# Antibody replacements against a DUF1499 domain-containing protein

The surface covered by this antibody Fv consisted mainly of two loop segments of its target, a DUF1499 domain-containing protein from Alphaproteobacteria. One lay near the N-terminus and the other toward the C-terminus, and each mixed aromatic side chains with positively charged ones. None of these antibodies was made or assayed, so every structure and binding effect here is a prediction.

Target sequence: MDFATLALTWKPNQFLVLPAGFAAKARAHLVSPSFGRPPDQVLDALKRVALAEPRTALLAEDRAKRRLALVQRSKTFRFPDYIDVEAVPLTGGQTALAIYSRARFGIRDFGVNRARVERWLAALKRELG

Starting Fv: VH: EVQLVESGGGLVQPGGSLRLSCAASGLTDNNDNWRWVRQAPGKGLEWVSLILFDGNTSYADSVKGRFIISRHNSKNILYLQMNSLRAEDTAVYFCARDLGGGDELVWGQGTAVTVSA VL: DIQLTQSPSFLSASVGDRVTITCRASQGINDELAWYQQKPGRAPKLLIYAADTLASGVPSRFSGSGSGTVFTLTISSLQPEDFATYYCQQEFRLPLTFGQGTKLEIK

The predicted pose of the binder on its target:
């Protein structure tokens, strides 16, 4: 996922987080916190937090580009939500995240993608402090 | 099973008004999204308007300011108020409803509107 | 606005043939493309959504592929009931837009 060129749909079924000052075409819904850890550590922690949740799987990992692609499926009908992540190195040994979480199907997600990303960021803050 | 039935079409003079209705049956509950799509004689499909579950509306530029989409949630009826009608508004008008899940978009059979002197 | 251009606009084929219809978007739309079948005097019927996902009750001879700007609808072995007009539609941005249609007729 190239977060600089990403364009959002009109549908209220997606949630985008970007680092402060990140040059992108889309307007983020939330500005990423920064973490005082190297990008690899932040990305590995995010991967652990995400894969601990039910029906969540890793689709792809590109360590050279510090990127993950994940899927989380709903319980009954197994509809996929896709999550793309990039760990973005900042100055001063800080790392921020670009995260795009969205439903593949339908128009409305009932706040599921926002809730997922906020939950993952909260868990990262607890782990990486 | 969900069925949609449109009504309110007919013959009207330019500058006139019509109100289209789309009644849904077989539904139990809804935060669904609705849309109107039209098809002029011998032409392709054209999106007209959308109303989301939260009441937000959107319109094609060709009808903006003249058409008003609305709904009555407890009656499961969608409306399209068409004002300042023009000859180019002549079409069959279909309603459609997204029942959620991403793979269910139910269509009505359409109602014909003719705008002619 | 996002323009969708279908090719061919008209296609003549025989029962049993494999048919491919292409839809090209004027800009990237990810996988936000649907395919519809329409017979004269009838409402459109959804065949494919999200570029490659078969709608409920649609025969498996229909398939979709593509992402970004180029998409295809394939019918692997035409049946008599498949002679219709086919439309693509993007759901990436408002206004929602349709391709101009592909009329598929019996040879």
């Amino acid at each position: 996922m190239d977060f600089a060129t990403l364009a959002l749909t009109w549908k209220p079924n997606q949630f985008l987080v970007l680092p402060a000052g990140f040059a992108a075409k889309a307007r983020a819904h939330l500005v990423s916190p920064s973490f005082g850890r190297p990008p690899d550590q932040v990305l590995d922690a995010l991967k652990r937090v995400a894969l601990a949740e039910p029906r969540t799987a890793l689709l792809a990992e590109d360590r050279a580009k510090r990127r993950l692609a994940l899927v989380q499926r709903s319980k009954t009908f197994r509809f996929p939500d896709y999550i793309d992540v990039e760990a973005v190195p900042l100055t001063g040994g800080q790392t921020a995240l670009a995260i795009y979480s969205r439903a593949r199907f339908g128009i409305r997600d009932f706040g599921v993608n926002r809730a997922r990303v906020e939950r993952w960021l909260a868990a990262l803050k607890r782990e990486l402090g | 099973e969900v069925q949609l039935v449109e009504s309110g079409g007919g013959l009207v003079q330019p500058g006139g008004s019509l109100r289209l209705s789309c009644a849904a049956s077989g539904l139990t509950d809804n935060n669904d999204n609705w849309r109107w799509v039209r098809q002029a004689p011998g032409k392709g499909l054209e999106w007209v308007s959308l109303i989301l579950f939260d009441g937000n509306t959107s319109y094609a530029d060709s009808v903006k300011g003249r058409f008003i989409i609305s709904r009555h949630n407890s009656k499961n009826i969608l409306y399209l108020q068409m004002n300042s009608l023009r000859a180019e508004d002549t079409a069959v008008y279909f309603c459609a409803r997204d029942l959620g899940g991403g793979d269910e978009l139910v269509w009505g059979q359409g109602t014909a509107v003719t705008v002619s002197a | 606005d996002i323009q969708l251009t279908q090719s061919p606009s008209f296609l003549s084929a025989s029962v049993g043939d494999r048919v491919t219809i292409t839809c090209r978007a004027s800009q990237g739309i990810n996988d936000e493309l649907a395919w519809y079948q329409q017979k004269p005097g009838r409402a459109p019927k959804l065949l494919i959504y999200a570029a490659d996902t078969l709608a409920s009750g649609v025969p498996s001879r229909f398939s979709g592929s593509g992402s970004g700007t180029v998409f295809t609808l394939t019918i692997s072995s035409l049946q008599p009931e498949d002679f219709a007009t086919y439309y693509c539609q993007q759901e990436f941005r408002l206004p929602l837009t349709f391709g101009q249609g592909t009329k598929l007729e019996i040879k």

Heavy- and light-chain residues carry the prefixes H: and L:, target residues have none, and numbering is sequential along each chain. Each candidate was built from, and compared with, the best design so far, called the current lead.

## The loops around Trp10 and Arg104–Arg108

The first candidate combined H:Asn33Leu with L:Ala50Glu. The asparagine, in CDR-H1, had rested against Ile107, while the alanine, in CDR-L2, had contacted Arg104 and Phe105 and hydrogen-bonded to Arg104 through its backbone. The predicted effect was negative, and no reliable binding arrangement emerged. Glutamate might seem a natural partner for arginine, but it may have been too large for this spot; the leucine could equally have been responsible.

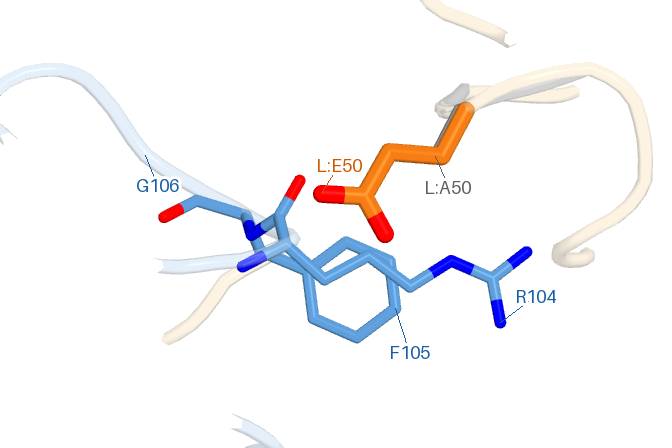
L:Ala50Glu near Arg104, Phe105 and Gly106, overlaid on the earlier pose, with the old side chain gray, the new one orange and target residues blue. Each close-up shows one of several predicted models, with close polar atoms joined by dashes; a bond that most other predictions lack is treated as absent in the text.

H:Leu52Phe and H:Asp98Tyr introduced aromatic rings into CDR-H2 and CDR-H3. The leucine had lain against Trp10, and the aspartate had only grazed Ile107. This candidate was predicted to bind worse, and its placement on the target was uncertain. Either ring may have needed more room than was available.

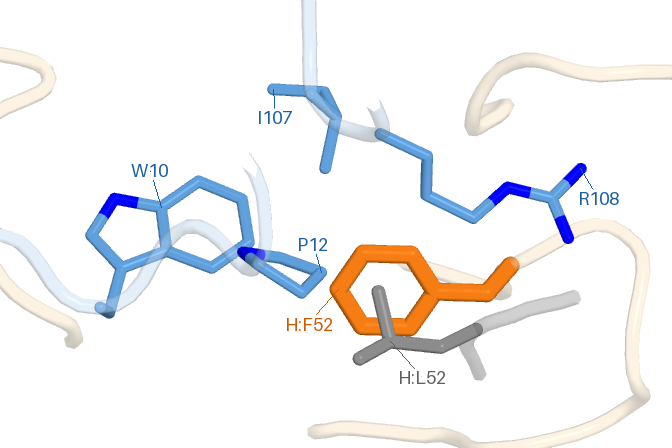
H:Leu52Phe with Trp10, Pro12, Ile107 and Arg108.

Next came H:Asn31Asp in CDR-H1 with L:Leu96Pro in CDR-L3. The asparagine had brushed Arg108, and the leucine had packed against Trp10. The modelled interface deteriorated, leaving no dependable contacts to inspect. Proline may have removed packing or distorted the loop, outweighing any attraction between aspartate and arginine, although neither replacement was tried alone.

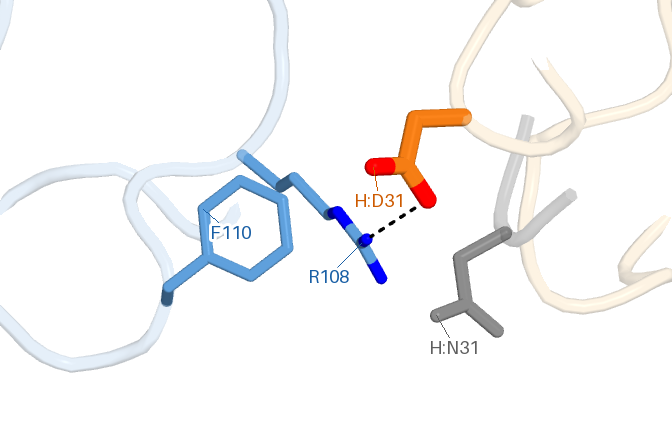
H:Asn31Asp with Arg108 and Phe110.

H:Asn33Ile and H:Leu52Ile altered residues that had contacted Ile107 and Trp10, respectively. Together they were predicted to impair binding, and the complex could not be modelled with confidence. Isoleucine branches close to the backbone, so it can fit poorly even where leucine sits well. The starting design remained the current lead.

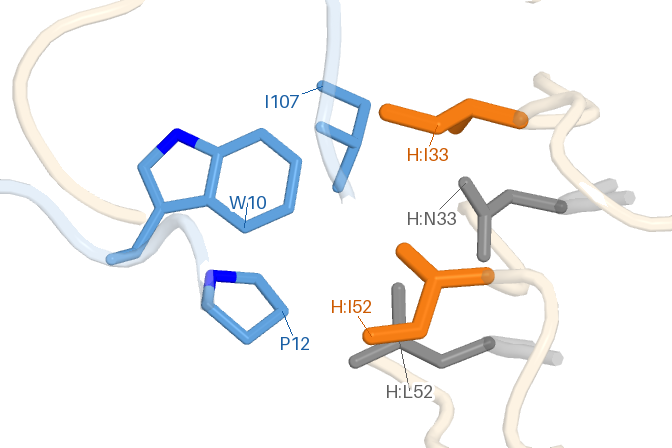
H:Asn33Ile and H:Leu52Ile with Trp10, Pro12 and Ile107.

## CDR-L3 and the N-terminal loop

L:Leu94Tyr changed another of the leucines that packed against Trp10. On its own, it was predicted to destabilize the complex. No trustworthy pose showed where the ring went, but a rigid tyrosine with a polar tip probably matched the tryptophan surface less well than leucine did.

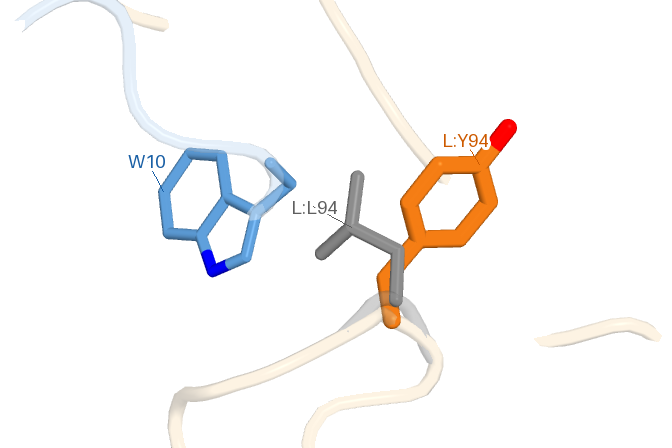
L:Leu94Tyr beside Trp10, overlaid on the earlier pose.

The next candidate paired H:Leu105Lys with L:Phe92Gly. The leucine, in CDR-H3, had made no consistent target contact. The phenylalanine had leaned on Ala7 and Thr9 and formed a backbone-to-backbone hydrogen bond with Trp10. The modelled interface improved, and this became the current lead.

Glycine gave up the side-chain packing but kept the hydrogen bond, and the lysine had no steady partner on the target. Elsewhere, H:Asp103 gained a hydrogen bond to the backbone of Gly106. Removing the ring may have let the Fv settle more favorably, but the credit cannot be divided between the replacements.

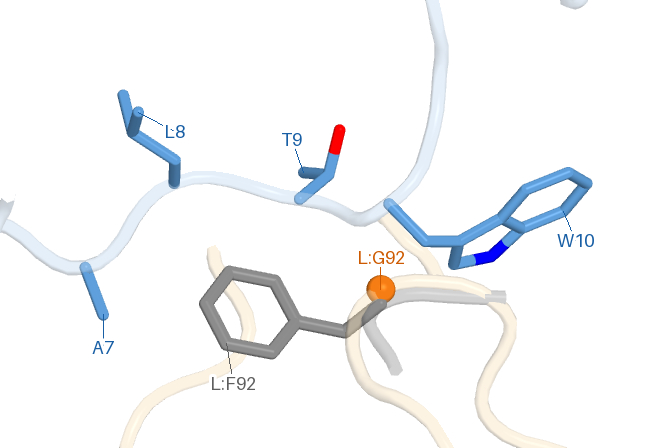
L:Phe92Gly with Ala7, Leu8, Thr9 and Trp10.

L:Arg93Pro altered the neighboring residue, which had only skimmed Ala7, Leu8 and Trp10. The predicted effect was positive, and the proline was carried forward. It touched Leu8 and Thr9 just lightly, but Trp10 gained packing from H:Asn33 and a hydrogen bond from L:Glu91, while L:Thr53 lost contact with Phe105. The benefit was probably indirect: proline may have held CDR-L3 in a suitable shape, and it removed a positive charge near a positively charged surface.

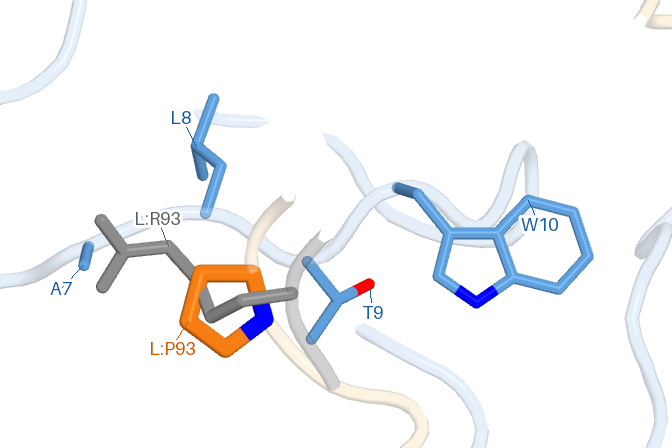
L:Arg93Pro with Ala7, Leu8, Thr9 and Trp10.

## CDR-H3 and the Phe105–Arg108 segment

H:Gly101Leu added a side chain where glycine had formed backbone-to-backbone hydrogen bonds with Ile107 and Arg108. This candidate was predicted to bind better and took over as the current lead. The leucine reached Phe79, on a target strand, and kept the bond to Ile107. Covering that aromatic surface apparently outweighed the loss of the Arg108 bond and of the packing between H:Asn33 and Trp10.

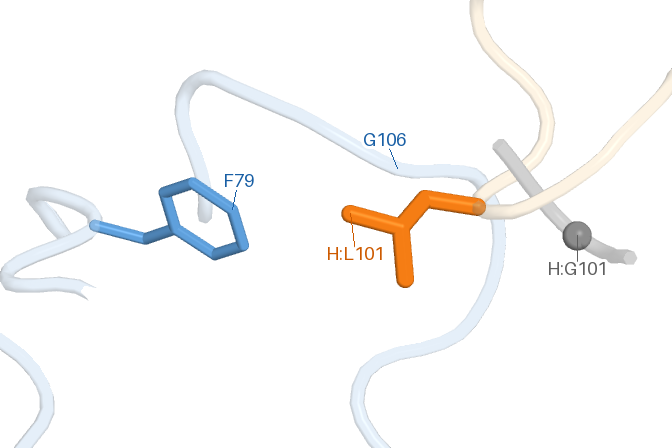
H:Gly101Leu with Phe79 and Gly106, the old binder overlaid on the new pose.

H:Asp103Glu lengthened an acidic residue that had packed against Phe105 and hydrogen-bonded to the Gly106 backbone. The modelled interface deteriorated sharply. Glutamate kept the hydrogen bond, packed against Gly106 and formed a salt bridge with Lys11, but it lost the Phe105 contact. The longer side chain may have disturbed a close fit, though these contacts hardly explain so large a decline.

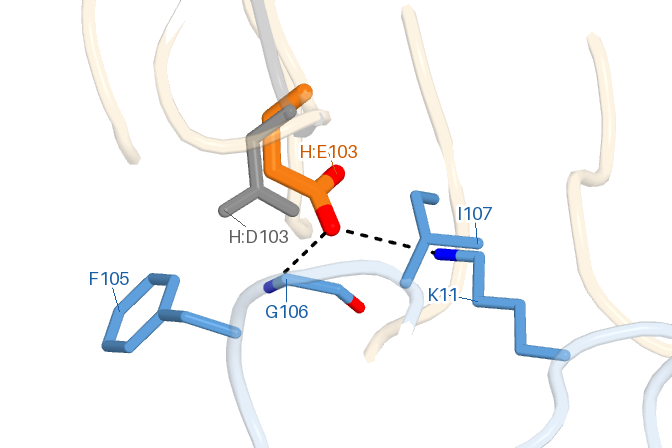
H:Asp103Glu with Lys11, Phe105, Gly106 and Ile107.

## Contacts at Trp10, Arg104 and Gly106

H:Leu52Phe was tried again, now with L:Leu96Asp. In the current lead, the heavy-chain leucine packed against Trp10 and the light-chain one touched it only faintly. The predicted effect was strongly negative, with no well-defined pose. A charge beside the tryptophan could have been costly, as could the larger ring. Every candidate that altered H:Leu52 fared worse, but each also carried another replacement.

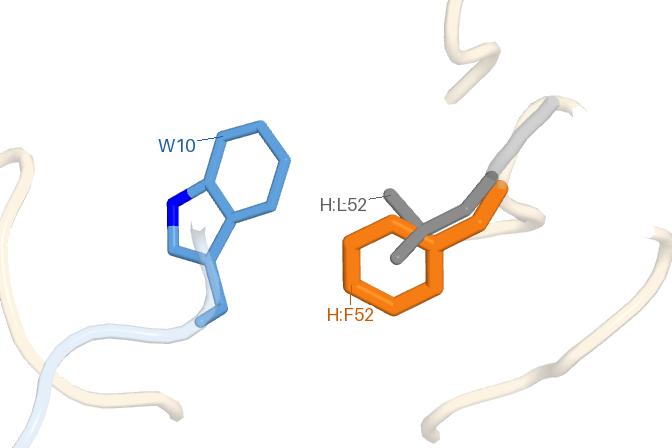
H:Leu52Phe beside Trp10, overlaid on the earlier pose.

L:Ala50Asp changed only the alanine that lay against Phe105 and hydrogen-bonded to Arg104 through its backbone. It was predicted to impair binding severely, and the Fv could not be placed reliably. Together with the earlier glutamate result, this suggested a tight site suited to a small, uncharged residue. L:Asp31 and L:Asp52 already paired with Arg104, so another acid may also have crowded like charges together.

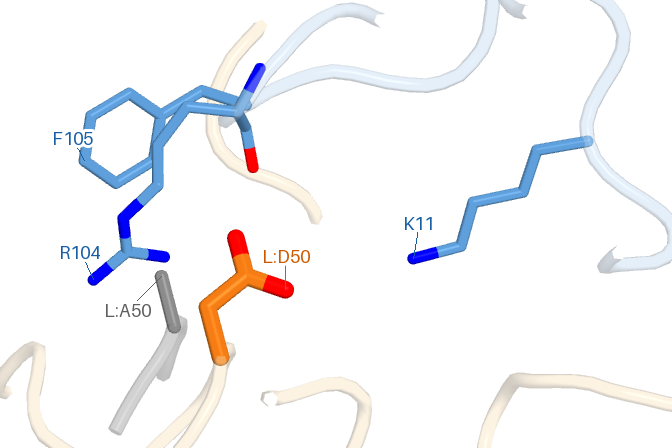
L:Ala50Asp with Lys11, Arg104 and Phe105.

H:Asp103Ser returned to the aspartate that contacted Phe105 and hydrogen-bonded to Gly106. The candidate was predicted to bind far worse. Serine made only a glancing contact with Gly106, losing both the bond and the packing. Since the longer glutamate had also done poorly, the site seemed to need aspartate's particular combination of reach and chemistry.

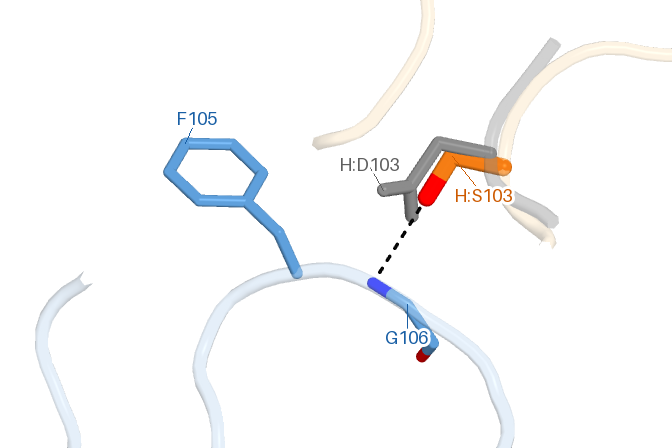
H:Asp103Ser with Phe105 and Gly106.

## The surface from Trp10 to Ile107 and Arg108

H:Asn33Ala and H:Asp98Ser shortened two side chains. Both had grazed Ile107, and the aspartate had also brushed Trp10. The pair was predicted to stabilize the complex and entered the current lead.

Alanine packed against Trp10, while serine stayed in light contact with Ile107. Nearby, H:Asp32 now packed against Ile107 and Arg108 and formed a salt bridge with the arginine. H:Phe53 lost its contact with Pro12, and H:Leu101 its backbone bond to Ile107. Smaller residues may have let CDR-H1 approach more closely, which would fit the poorer results with leucine or isoleucine at H:33 and tyrosine at H:98. Neither position was ever changed alone, however.

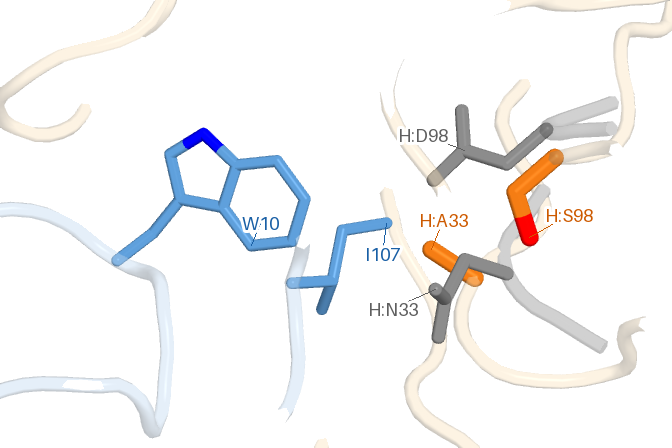
H:Asn33Ala and H:Asp98Ser with Trp10 and Ile107.

H:Phe53Leu was combined with L:Gly92Leu. The phenylalanine, in CDR-H2, had rested against Arg108, and the glycine had supplied a backbone bond to Trp10. Predicted binding became much worse, and no convincing pose remained. Leucine at H:53 removed a ring capable of a cation–π interaction, while leucine at L:92 restored bulk where glycine had served well. Either could account for the decline.

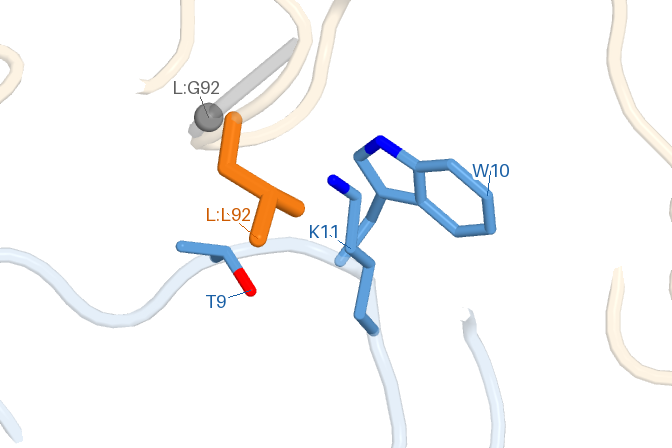
L:Gly92Leu with Thr9, Trp10 and Lys11, overlaid on the earlier pose.

## The interface as a whole

The best design carried H:Asn33Ala, H:Asp98Ser, H:Gly101Leu, H:Leu105Lys, L:Phe92Gly and L:Arg93Pro. It was predicted to bind far better than the starting Fv, and its interface was modelled with confidence.

Final Fv: VH: EVQLVESGGGLVQPGGSLRLSCAASGLTDNNDAWRWVRQAPGKGLEWVSLILFDGNTSYADSVKGRFIISRHNSKNILYLQMNSLRAEDTAVYFCARSLGLGDEKVWGQGTAVTVSA VL: DIQLTQSPSFLSASVGDRVTITCRASQGINDELAWYQQKPGRAPKLLIYAADTLASGVPSRFSGSGSGTVFTLTISSLQPEDFATYYCQQEGPLPLTFGQGTKLEIK

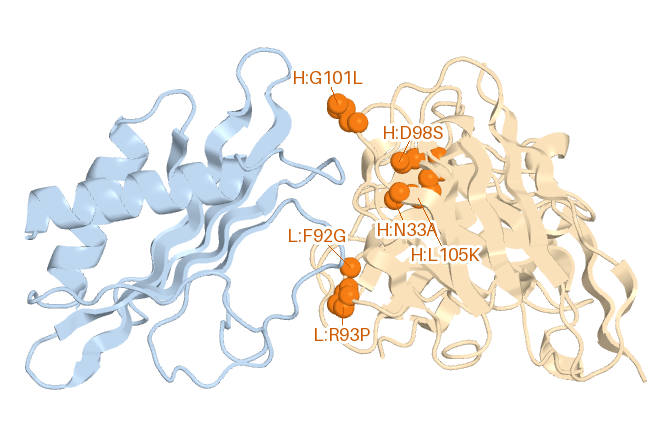
The final complex, with the target pale blue, the binder pale orange and side chains that differ from the start as orange spheres.

Around Trp10, the predictions favored compact aliphatic packing from H:Ala33, H:Leu50, H:Leu52 and L:Leu94, with hydrogen bonds from L:Glu91 and L:Gly92 and a proline at L:93. The target's phenylalanines were met by leucine at H:101 for Phe79, and by L:Tyr49 and the small L:Ala50 for Phe105. H:103 called specifically for aspartate, lying against Phe105 and bonding to Gly106.

Acidic residues suited the positive charges where the geometry allowed: L:Glu32 met Lys11, L:Asp31 and L:Asp52 met Arg104, and H:Asp32 met Arg108, which also lay against the ring of H:Phe53. The predictions most clearly disfavored an acid at L:50, tyrosine at L:94, and glutamate or serine at H:103. On the weaker evidence of paired replacements, they also argued against bulk at H:33, H:98 and L:92, and against giving up the leucines at H:52 and L:96.